# Side-chain substitutions in a nanobody designed against a Thermococcus LSM domain protein

The starting design was a 120-residue nanobody (VHH) modelled against an LSM domain-containing protein from Thermococcus. All structures and binding effects described here were computed, not measured.

Target sequence: MGLIQFRRLWGEKVIVERKNRDVVVGTLSGEDGMFIYLENGQLIRENQTIEVPTAIISKKSISMLRVAKNDS

Starting nanobody: QVQLQESGGGLVQPGGSLRLSCAASGSSFSLNSMGWYRQDPGKGRELVALININGITNYAGSVKGRFTISRDNAKNTVYLEMSSLKPEDTAVYYCNALLIRSARDIRQFWGQGTQVTVSS

Residues are numbered sequentially along each chain, not by an antibody scheme. The binder's CDR3 lay across the target's strands, with L98, I100 and I106 covering a largely hydrophobic patch formed by target I15, V25, Q42 and I44. Binder residues 107 to 110 ran beside the target's C-terminal loop, from A68 to D71. The binder's CDR2 met target N40 and E51, while its framework Y37 hydrogen-bonded to target T27.

## 1. Positions 51 and 106

The first mutant changed I to W at position 51, a CDR2 site without stable target contact, and I to S at position 106, which rested on target I15, V25 and I44. Bearing these substitutions, the binder was predicted to bind less strongly, and it was set aside. No reliable pose emerged. Serine probably left the hydrophobic patch uncovered, although the bulky tryptophan may also have disturbed CDR2.

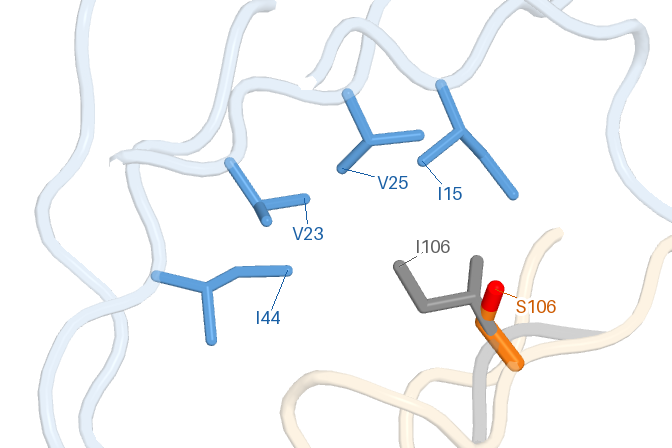
I to S at position 106, overlaid on the earlier pose near target I15, V23, V25 and I44, with the old side chain gray, the new one orange and target residues blue. Dashes in these pictures mark polar contacts in a single prediction; a bond that most other predictions lack is treated as absent in the text.

## 2. Positions 53 and 103

Here I became R at position 53, which had no lasting target contact, and A became K at position 103, which grazed target V23 and I44. The pair was expected to strengthen the complex and became the current lead. K103 lay against both residues and hydrogen-bonded to the backbone of target R21, while binder N58 gained a hydrogen bond to target E39. R53 remained unengaged. Lysine's hydrocarbon stem and polar tip plausibly suited this edge of the patch, though its effect was not isolated.

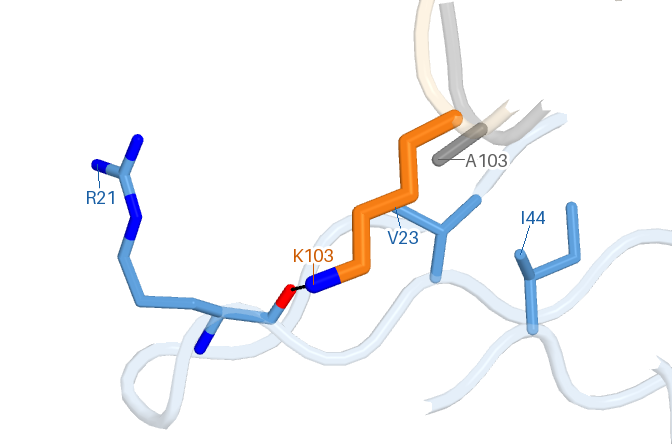
A to K at position 103, with target R21, V23 and I44.

## 3. Positions 100 and 103

This mutant changed I to H at position 100, which contacted target Q42 and I44, and K to Y at position 103, which spanned target R21, V23 and I44. Modelled binding dropped sharply, and the current lead was retained. The binder could not be placed with confidence. Rigid rings may have fitted poorly where aliphatic chains had lain around target I44.

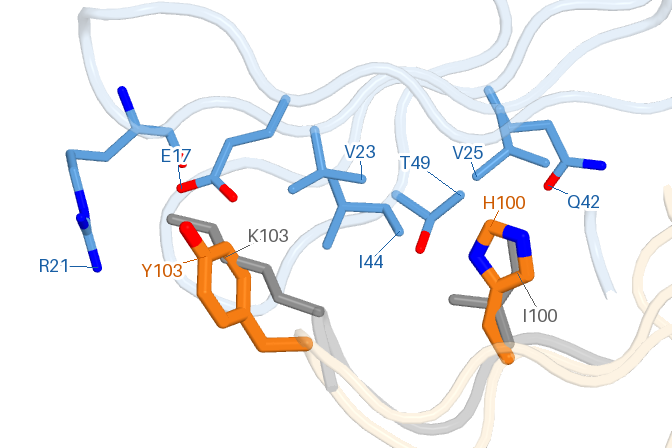
I to H at position 100 and K to Y at position 103, overlaid on the earlier pose near target R21, V23, Q42 and I44.

## 4. Position 54

A single substitution changed N to S at position 54, where the asparagine only brushed target E51. It rendered the binder stickier in the model and was carried forward. S54 hydrogen-bonded to E51 through both its backbone and its hydroxyl. Binder S33 also bonded to target N40, and binder I56 settled against target P53. The shorter side chain probably let CDR2 close around the carboxylate.

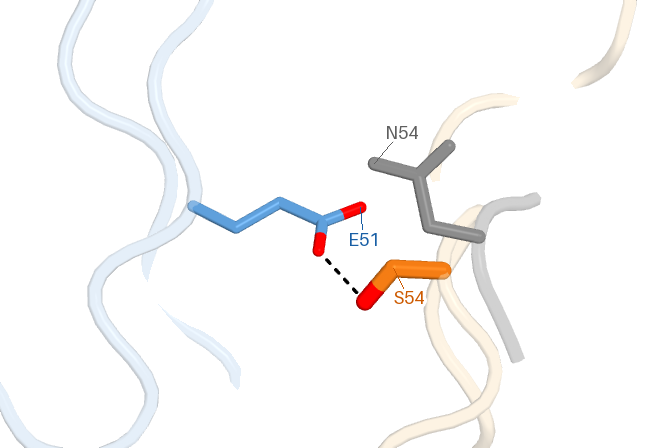
N to S at position 54, with target E51.

## 5. Positions 50 and 108

L was changed to V at position 50, against target N40, and Q to D at position 108. The glutamine had lain against target K13 and hydrogen-bonded along the target loop from A68 to D71. The computed verdict was strongly destabilizing, and neither change was kept. V50 still touched N40. D108 formed a salt bridge with K13, but its only hydrogen bond to the loop was a backbone link with N70. Binder S33 and S54 also lost their hydrogen bonds. The new charge pair apparently did not compensate for these losses.

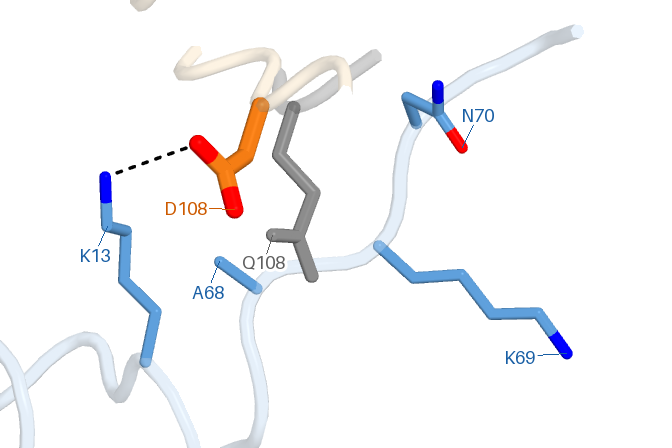
Q to D at position 108, with target K13, A68, K69 and N70.

## 6. Positions 50 and 56

The change of L to V at position 50, beside target N40, was next combined with I to Y at position 56, which rested on target P53. The predicted effect was favorable, and this mutant became the current lead. Both residues kept their partners. Binder N52 gained packing and a hydrogen bond with target N40, although binder S33 and N58 lost their bonds to target N40 and E39. Aromatic rings stack well on proline, and the smaller valine may have made room for N52. Valine at 50 was evidently tolerable, which pointed to D108 as the likelier cause of the preceding result.

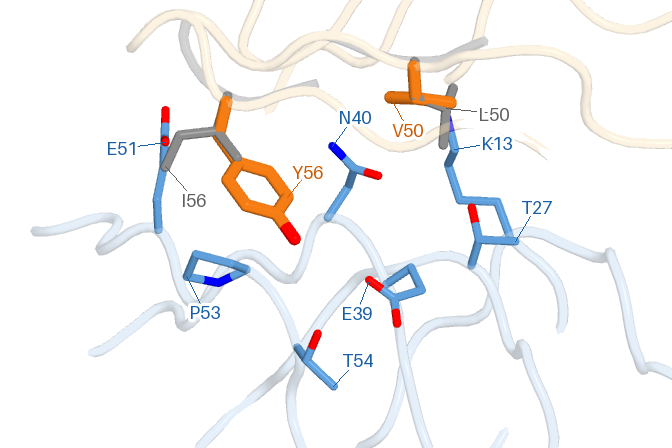
L to V at position 50 and I to Y at position 56, with target residues including N40, E51 and P53.

## 7. Positions 50 and 109

V was returned to L at position 50, next to target N40, and F was changed to I at position 109, which lay on target D71 and S72. With these substitutions, predicted binding was weaker, so the current lead stood. L50 additionally reached target T27, but I109 hardly met D71. Binder N52 lost its hydrogen bonds, and the salt bridge to target D71 passed from binder R107 to R101. Despite some new contacts, both ends of the interface seemed to have loosened.

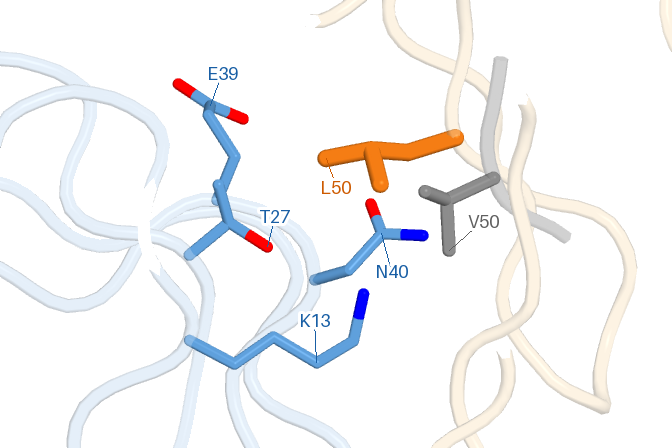
V to L at position 50, with target K13, T27, E39 and N40.

## 8. Positions 58 and 100

This mutant changed N to I at position 58, which touched target E39, and I to W at position 100, seated on target V25, Q42 and I44. The pair was expected to weaken the complex greatly and was discarded. No dependable pose was obtained. Tryptophan may have been too large for its site, and isoleucine offered nothing polar to the glutamate.

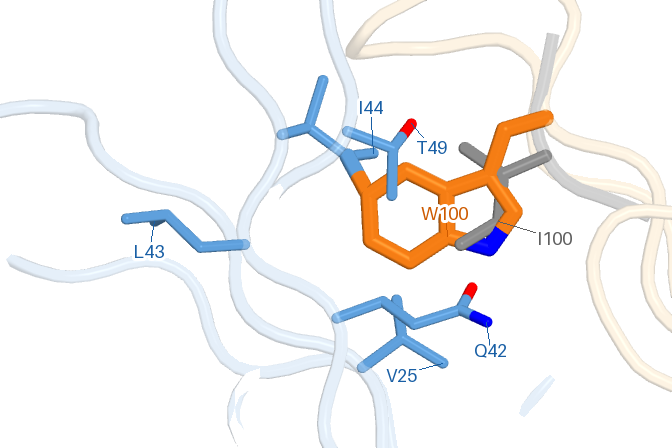
I to W at position 100, overlaid on the earlier pose near target V25, Q42, I44 and T49.

## 9. Positions 52 and 100

N became R at position 52, where it had hydrogen-bonded to target N40 and E51, and I became L at position 100, on target V25, Q42 and I44. Binding fell steeply according to the model, leaving the current lead in place. The pose was unresolved. Although arginine complements glutamate in charge, it was perhaps too long to bridge N40 and E51. Leucine's different branching could also have contributed.

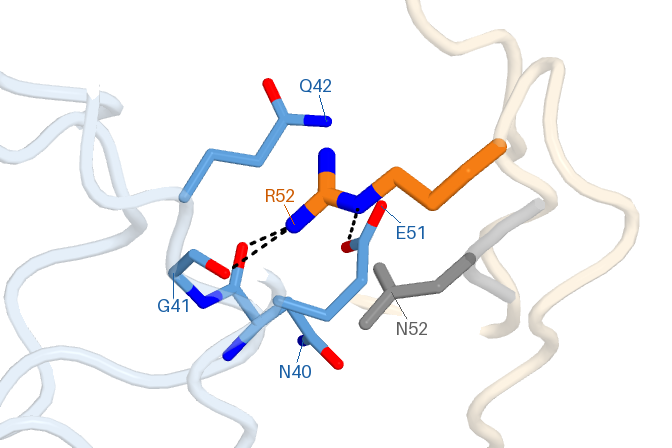
N to R at position 52, overlaid on the earlier pose near target N40, Q42 and E51.

## 10. Positions 108 and 109

Q was changed to K at position 108, which touched target K13 and bonded to target A68, N70 and D71, and F to I at position 109, on target D71 and S72. These changes made the binder far less sticky in the prediction and were dropped. K108 still followed the loop but lost the K13 contact and the N70 hydrogen bond, while I109 touched only D71. Binder R107 lost its salt bridge, and binder N52 its bond to target E51. Repulsion between K108 and target K13 may have played a part.

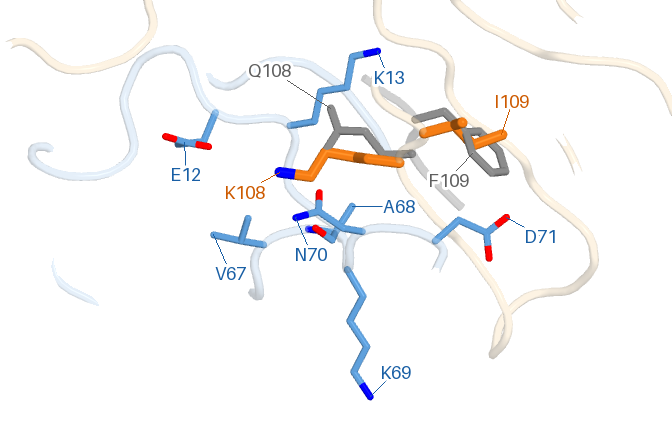
Q to K at position 108 and F to I at position 109, with target K13, A68, K69, N70 and D71.

## 11. Position 56

The sole substitution was Y to K at position 56, where the ring lay on target P53. It was computed to be destabilizing and was not retained. K56 left the proline and only skimmed target E51, forming no salt bridge. Packing was also lost at binder N52, I100 and W110. This site appeared to favor a nonpolar surface against P53 over a positive charge near the glutamate.

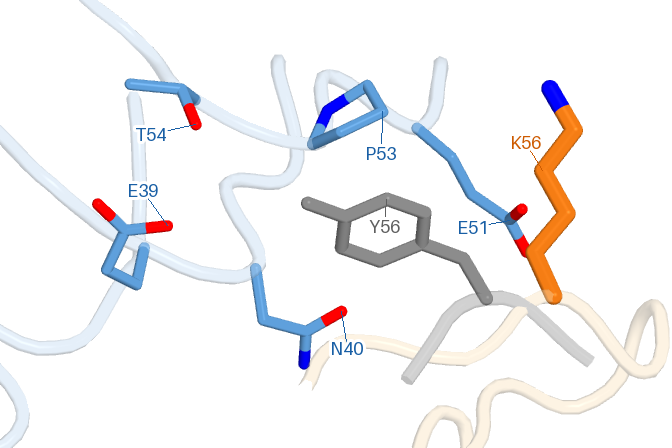
Y to K at position 56, with target E39, N40, E51, P53 and T54.

## 12. Positions 96 and 108

N was changed to W at position 96, which hydrogen-bonded to target K13, and Q to Y at position 108, between that lysine and the target's C-terminal loop. The predicted verdict was unfavorable, and the current lead was kept. Both rings leaned on K13, but the hydrogen bonds to target K13, A68 and N70 disappeared, as did binder R107's salt bridge. Aromatic packing was seemingly a poor exchange for the amides' polar contacts.

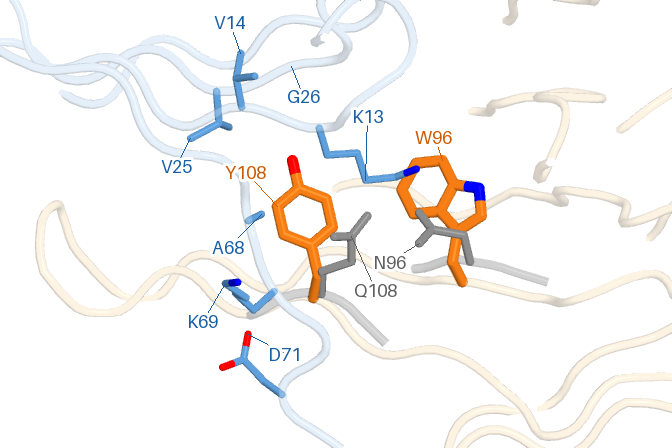
N to W at position 96 and Q to Y at position 108, with target K13, A68, K69 and D71.

## 13. Positions 50 and 108

This mutant paired V to L at position 50, against target N40, with Q to I at position 108, the glutamine bonded to target A68, N70 and D71. The resulting binder was predicted to hold the target less tightly and was set aside. L50 still met N40, but binder N52 no longer packed there. I108 touched target K13 and A68 without any hydrogen bond to the loop, a loss that plausibly contributed.

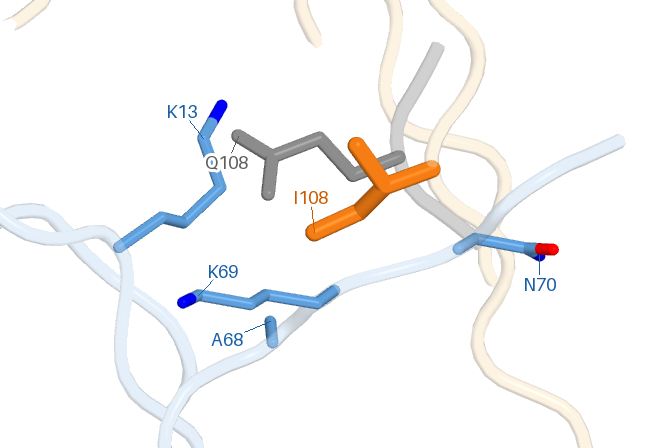
Q to I at position 108, with target K13, A68, K69 and N70.

## 14. Positions 33 and 96

S became H at position 33, a CDR1 residue in faint contact with target K13, and N became W at position 96, which hydrogen-bonded to the same lysine. A much weaker complex was expected, and neither substitution was adopted. No credible pose was found. Because W96 had allowed a pose in mutant 12, the added histidine may have overcrowded the space around K13.

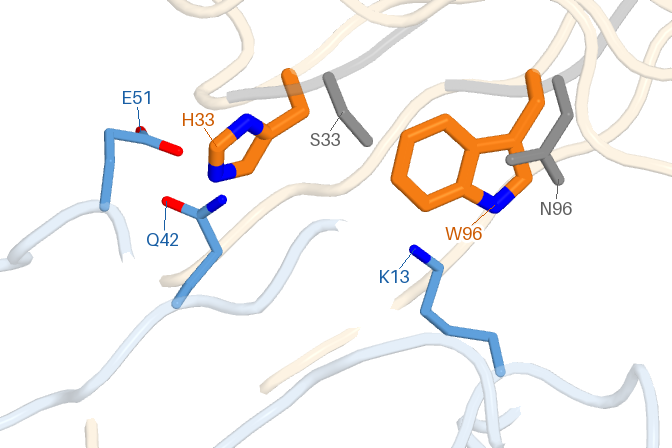
S to H at position 33 and N to W at position 96, overlaid on the earlier pose near target K13, Q42 and E51.

## 15. Positions 96 and 98

N was changed to D at position 96, the hydrogen-bond partner of target K13, and L to V at position 98, which lay on target K13 and V25. Modelled binding declined greatly, and the current lead remained. The binder's position was too uncertain for contacts to explain the result. Aspartate could in principle have paired with the lysine, whereas the shorter valine might have left a gap above V25.

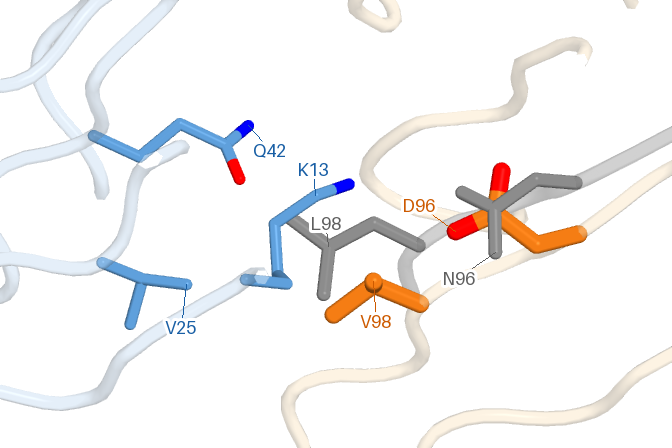
N to D at position 96 and L to V at position 98, overlaid on the earlier pose near target K13, V25 and Q42.

## 16. Positions 56 and 109

Y became R at position 56, on target P53, and F became Y at position 109, on target D71 and S72. Together they reduced predicted binding and were not kept. R56 stayed on P53 and Y109 on D71, but the S72 contact vanished, along with the backbone bond from binder S54 to target E51. Arginine may have supported CDR2 less well than tyrosine, though the two substitutions could not be separated.

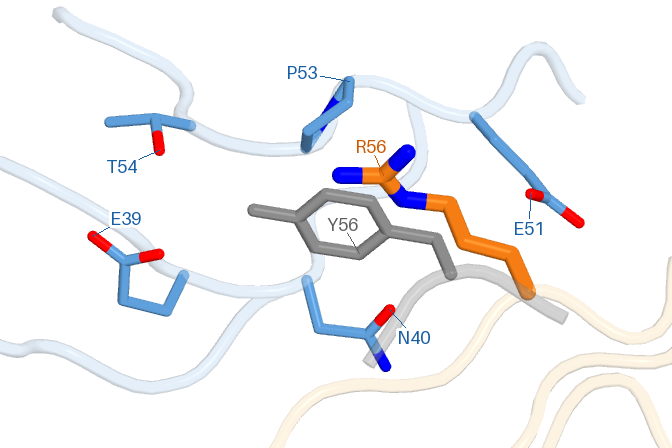
Y to R at position 56, with target E39, N40, E51, P53 and T54.

## The final design and what the target favors

The best design was mutant 6, which carried L to V at position 50, I to R at 53, N to S at 54, I to Y at 56 and A to K at 103. It was predicted to bind far better than the starting design, with moderate confidence in the modelled interface.

Final nanobody: QVQLQESGGGLVQPGGSLRLSCAASGSSFSLNSMGWYRQDPGKGRELVAVINRSGYTNYAGSVKGRFTISRDNAKNTVYLEMSSLKPEDTAVYYCNALLIRSKRDIRQFWGQGTQVTVSS

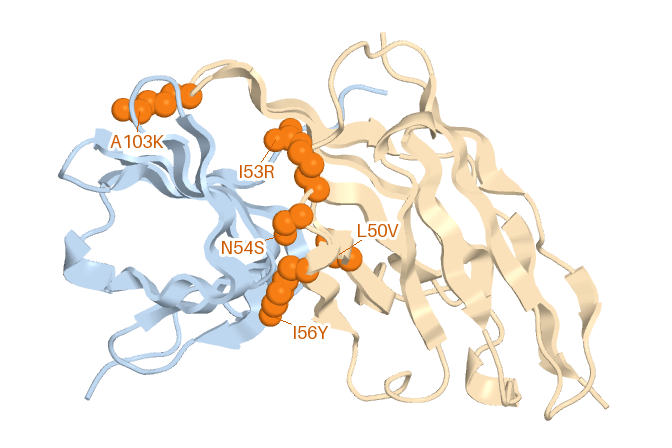
The whole final complex, with the target pale blue, the binder pale orange and side chains that differ from the start as orange spheres.

The predictions favored aliphatic side chains at binder positions 98, 100 and 106, covering target I15, V25 and I44, with K103 reaching the target R21 backbone at the patch's edge. In the binder's CDR2 they favored small hydrogen-bonding residues, N52 and S54, around target N40 and E51, accompanied by a compact V50 and an aromatic Y56 on target P53. Near target K13 and the C-terminal loop, they favored the binder's neutral amides N96 and Q108, supported by the R107 salt bridge to target D71 and the rings of F109 and W110.

The predictions argued against altering the aliphatic core, crowding target K13, replacing binder Q108, or placing a long cation at binder position 52 or 56. Most of these lessons came from paired substitutions, and only the preferences for serine over asparagine at 54 and tyrosine over lysine at 56 were isolated. Overall, the modelled target favored close fit and preserved hydrogen bonds over added bulk or a nearby opposite charge.